The target is a plasmid stabilization protein from Helicobacter.

Target sequence: MVVCYSSEFIEQLANIVSFIAQDNQTRADEFSSTLKQKIETIAQMPYRFRQNPILQDKNIRDLIYKGYVVVFAISQDTITILGIFKHNIWKPESLDNKT

Starting nanobody, numbered sequentially along the chain: QVQLQESGGGLVQPGSSLRLSCAASGFLFEFFNMHWVRQAPGKGPEWVSIIDDNGKLTNYATSVKGRFSISRDNPSKTLYLQMNSLRPEDSAVYYCARDYNADGPLGPPSIEHLYRGQGTQVTVSS

All structures and binding effects described here are predicted by computation, and none has been measured in a laboratory.

The first candidate, D52S/N101Y, scores below the starting nanobody. Neither Asp52 in the binder's CDR2 loop nor Asn101 in its CDR3 loop keeps steady contact with the target, yet with serine and tyrosine there the nanobody cannot be placed with confidence. The contacts do not explain the loss.

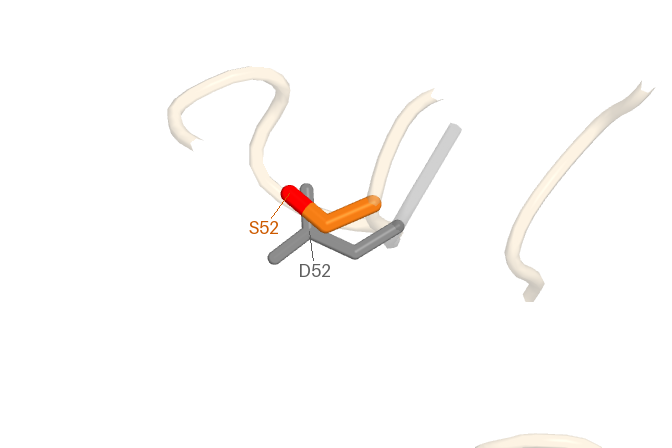
D52S, with no target residue near enough to draw; close-ups show old side chains in gray, new ones in orange and target residues in blue. Throughout, dashed lines are the polar contacts of just the one model drawn; the text counts only contacts that most of the models share.

With N54D in CDR2, predicted binding is weaker. The binder's Asn54 hydrogen-bonds to Lys36 on a target helix, while the aspartate version has no reliable binding pose. An acid might seem a natural partner for lysine, but the target's Glu40 and the binder's own Asp53 are nearby, so another negative charge may be unwelcome.

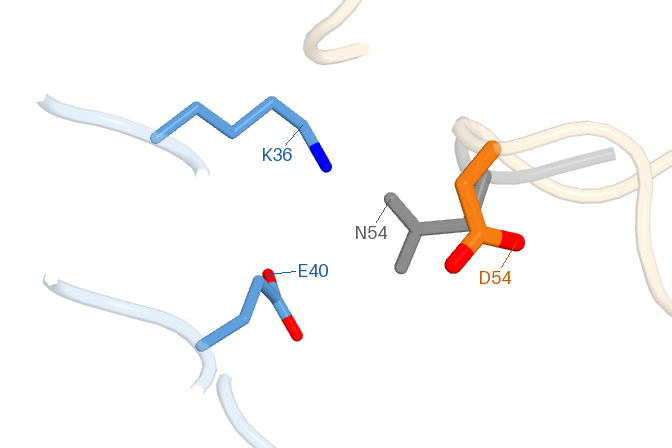
N54D beside target Lys36 and Glu40.

F32V/D53W is computed to be unfavorable. In the parent sequence, Phe32 of CDR1 grazes target Ile10, and Asp53 of CDR2 forms a salt bridge with target Lys36. The candidate shrinks one side chain and trades the other's charge for bulk. Its position on the target is uncertain, and the blame cannot be assigned to either edit.

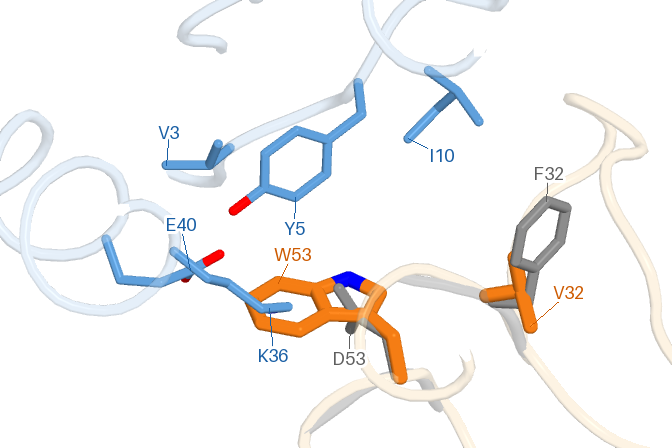
F32V/D53W laid onto the earlier design's pose, with target Val3, Tyr5, Ile10, Lys36 and Glu40.

D103G, in CDR3, makes predicted binding much stronger. The binder's Asp103 rests against target Cys4, whereas glycine only brushes target Val3 and Tyr5. The gains appear next door: binder Ala102 now packs against target Tyr5, and binder Gly104 forms a backbone-to-backbone hydrogen bond with target Val3, although binder Leu28 loses touch with target Val17.

Val3 through Tyr5 lie in a target strand, whose backbone offers hydrogen bonds to a loop that can run alongside it. Replacing a charged side chain with flexible glycine probably lets CDR3 settle there. This candidate becomes the parent sequence.

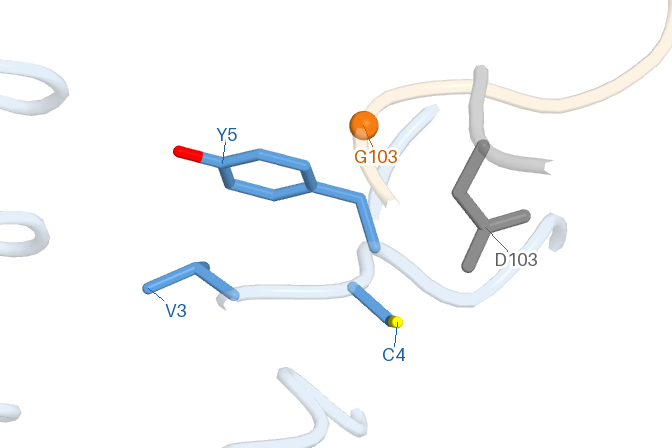
D103G with target Val3, Cys4 and Tyr5.

G104M/P105L scores below the new parent sequence. The binder's Gly104 gives up its backbone bond to target Val3, Pro105 gives up a light touch on target Val2, and neither replacement finds a lasting contact. Binder Ala102 also leaves target Tyr5, while Leu28 regains target Val17. Glycine and proline both strongly influence backbone shape, so replacing them may bend the loop away from the strand.

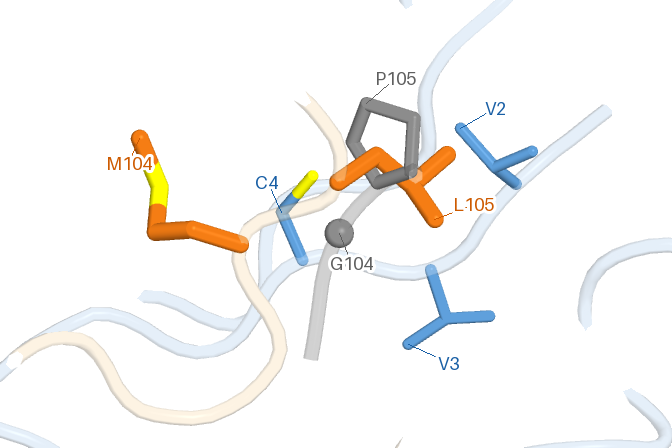
G104M/P105L near target Val2, Val3 and Cys4.

E30T/D53W leaves predicted binding about the same. In CDR1, threonine keeps Glu30's packing against target Lys36 but lacks its hydrogen bond to target Ser32. In CDR2, tryptophan gives up the salt bridge and lies across target Lys36, Gln37 and Glu40, while neighboring Asn54 loses its hydrogen bonds to Lys36 and Glu40. The binder's Leu28 and Phe31 pick up target Val17 and Ser32, respectively. Added packing seems to offset the lost polar bonds, and the edits are not kept.

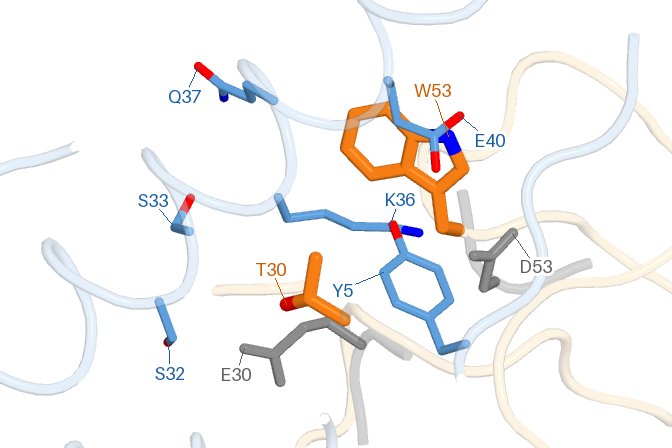
E30T/D53W with target Tyr5, Ser32, Ser33, Lys36, Gln37 and Glu40.

A102P/G103N scores roughly level with the parent sequence. Proline only skims target Tyr5 and Ile10, where the binder's Ala102 packs, and binder Gly104 loses its bond to target Val3. In exchange, the new asparagine lies against target Cys4 and Tyr5 and hydrogen-bonds to the Tyr5 backbone, while CDR1 adds contacts with target Val17 and Ser33. This looks like a comparable way to hold the strand, and the parent sequence stays.

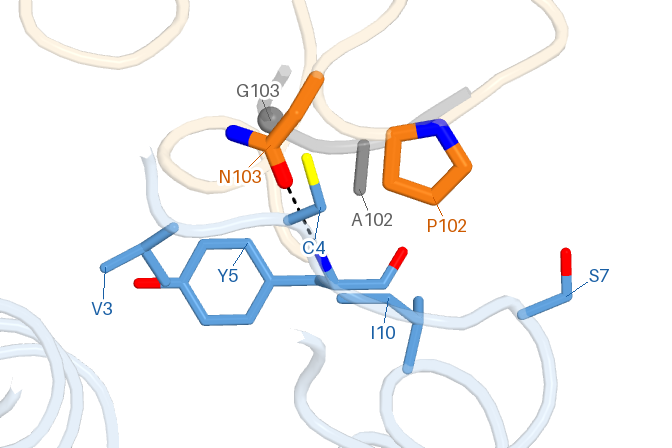
A102P/G103N with target Val3, Cys4, Tyr5, Ser7 and Ile10.

D53K/G103D is inferior by the score. Lysine at binder position 53 loses the salt bridge to target Lys36 and lies against target Tyr5 instead. The restored Asp103 also contacts Tyr5 and bonds to its backbone, but the binder's Ala102 packing and Gly104 backbone bond, which both arrived with glycine, disappear. Either the charge reversal or the weaker hold on the strand could be responsible.

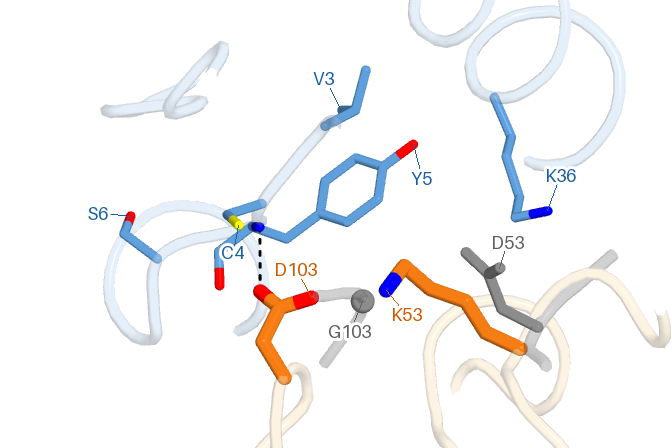
D53K/G103D with target Val3, Cys4, Tyr5, Ser6 and Lys36.

Predicted binding is weaker with N54F. In the parent sequence, the binder's Asn54 hydrogen-bonds to both Lys36 and Glu40 of the target, as an amide can by accepting one bond and donating another. Phenylalanine touches the same residues but can form neither bond, which suggests that this charged patch prefers a polar partner at position 54.

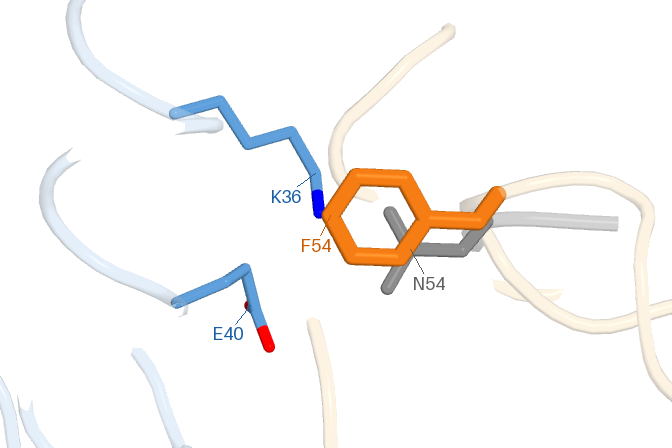
N54F beside target Lys36 and Glu40.

Y100K/P109V is computed to be favorable. Neither CDR3 position has a persistent contact with the target before or after, so the contacts offer no explanation. An indirect effect on loop shape or overall charge is possible, and the two edits cannot be credited separately. Both join D103G in the parent sequence.

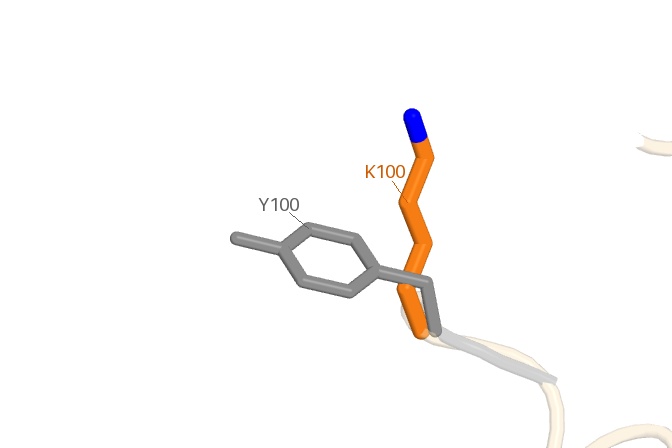
Y100K, with no target residue close enough to be shown.

N101E/H113D scores far below that parent sequence. These CDR3 positions also lack steady target contacts in either form. Both edits add negative charge, which might disturb the loop or its electrostatic fit with the target, but the contacts do not reveal the cause.

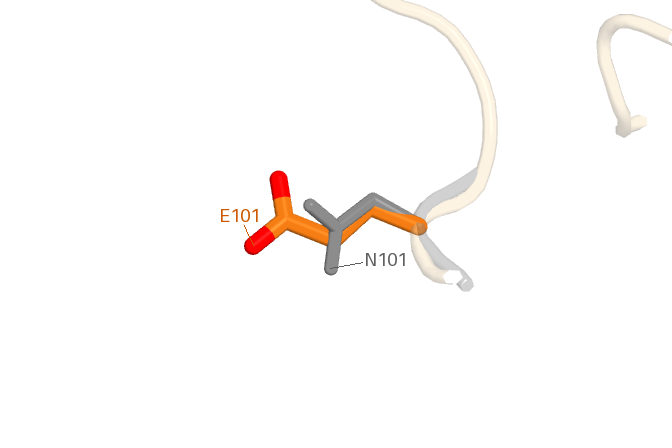
N101E, with no target residue within drawing distance.

D52S/L57R, a pair of CDR2 edits, is superior by the score. Binder position 52 still has no stable contact, the new Arg57 just reaches target Val2, and binder Asn54 loses its bond to target Lys36 while keeping the one to Glu40. These changes hardly account for the gain, though the shift toward positive charge may contribute. D52S also appeared in an unfavorable pair with N101Y, so its own effect is unresolved. Both D52S and L57R are carried forward.

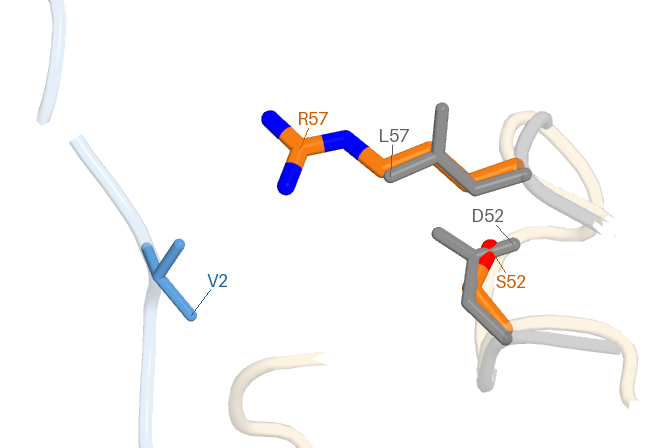
D52S/L57R with target Val2.

N54W makes predicted binding much weaker. Tryptophan spreads over target Lys36, Gln37 and Glu40, but the binder loses Asn54's hydrogen bond to Glu40, along with Glu30's packing against target Ser33. As with phenylalanine, aromatic surface appears to be a poor substitute here for a small, neutral hydrogen-bond donor.

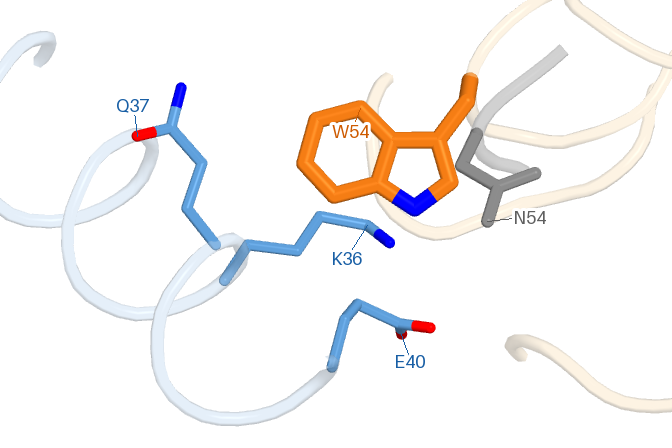
N54W with target Lys36, Gln37 and Glu40.

I111V is computed to be essentially neutral. The edit trims one carbon from a CDR3 side chain that has no consistent target contact in either form, so little change is unsurprising. The parent sequence keeps its isoleucine.

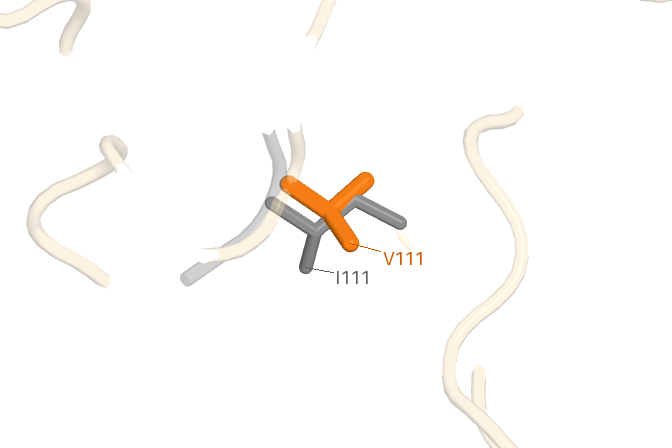
I111V, with no target residue near enough to appear.

D53M is far inferior by the score. Methionine cannot form Asp53's salt bridge with target Lys36 and rests on target Tyr5 instead. Hydrogen bonds also vanish across the interface: binder Glu30 to target Ser32, binder Asn54 to target Glu40, and the backbone bond that binder Ala102 makes with target Tyr5 in the parent sequence. Asp53 therefore seems to help position the whole nanobody, despite sitting near the like charge of Glu40.

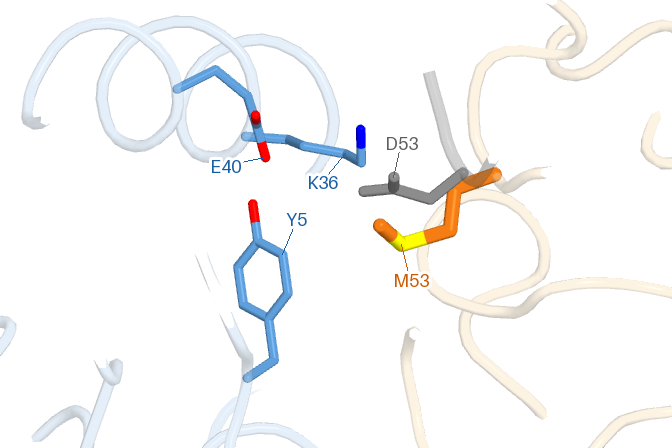
D53M with target Tyr5, Lys36 and Glu40.

F32W/G103R scores below the parent sequence. The binder's Phe32 by now packs against target Ile10, which the larger tryptophan only grazes. Arg103 reaches target Glu40 for a salt bridge and bonds to the backbone of target Val3, but it also brings positive charge close to target Lys36. Meanwhile the binder loses Asp53's packing on Lys36, Asn54's bond to Glu40 and Ala102's backbone bond to target Tyr5. Arginine may be competing with CDR2 for the same partners, although the tryptophan could share the blame.

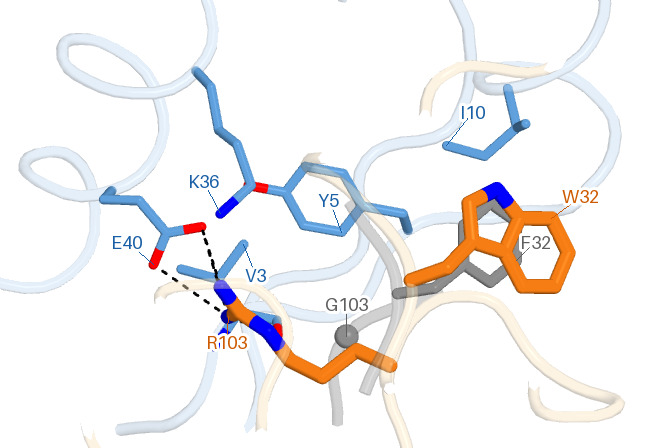
F32W/G103R with target Val3, Tyr5, Ile10, Lys36 and Glu40.

F31V/G104M is computed to be strongly unfavorable. In the parent sequence, Phe31 of CDR1 nestles among target Tyr5, Phe9, Ile10, Leu13 and Lys36, and Gly104 of CDR3 bonds to the backbone of target Val3. The candidate has no dependable placement on the target. Valine is probably too small for that largely hydrophobic pocket and methionine may disturb the strand pairing, but neither edit is tested alone.

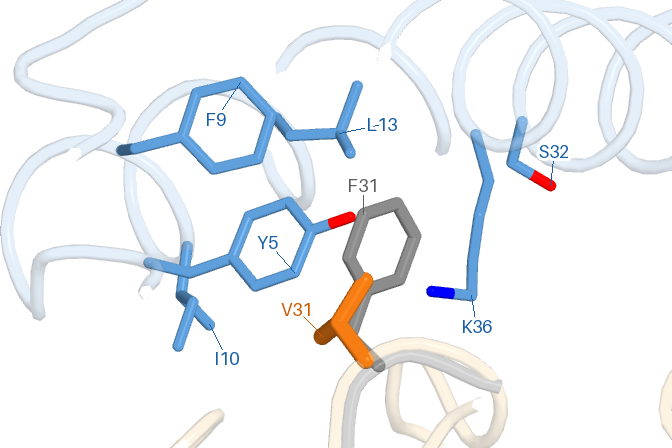
F31V with target Tyr5, Phe9, Ile10, Leu13, Ser32 and Lys36.

The best design carries D52S/L57R/Y100K/D103G/P109V. Its predicted binding is much stronger than that of the starting nanobody, and its interface is modelled with confidence.

Final sequence: QVQLQESGGGLVQPGSSLRLSCAASGFLFEFFNMHWVRQAPGKGPEWVSIISDNGKRTNYATSVKGRFSISRDNPSKTLYLQMNSLRPEDSAVYYCARDKNAGGPLGPVSIEHLYRGQGTQVTVSS

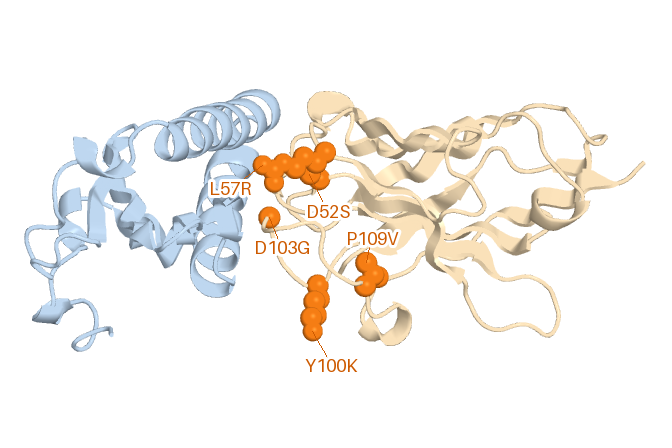
The whole final complex, with the target in pale blue, the binder in pale orange and the side chains that differ from the start as orange spheres.

The predictions favor a binder that meets this target in three ways. The first is hydrophobic packing from CDR1. Phe31 sits among target Tyr5, Phe9, Ile10, Leu13 and Lys36, flanked by Leu28 on target Leu13 and Ala14 and by Phe32 on target Ile10. Every candidate that replaces either phenylalanine scores lower, though each also carries a second edit.

The second is polar contact with the helix bearing target Ser32, Lys36 and Glu40. Binder Glu30 hydrogen-bonds to Ser32 and the backbone of target Ser33, an acid at binder position 53 pairs with Lys36, and a small neutral amide at position 54 bonds to Glu40. Aspartate or aromatic rings at 54 and methionine at 53 are disfavored, while tryptophan at 53 at best breaks even, alongside E30T.

The third is backbone pairing between CDR3 and the target strand. The predictions favor small residues here, with binder Ala102 and Gly104 bonding to target Tyr5 and Val3, and glycine between them at 103. Proline and asparagine together at 102 and 103 are tolerated, but candidates with a charged residue at 103 or methionine at 104 score lower.

Away from these contacts, the predictions lean toward paired edits that make the binder more positive and against adding acids at 101 and 113, a tentative pattern that the contacts leave unexplained.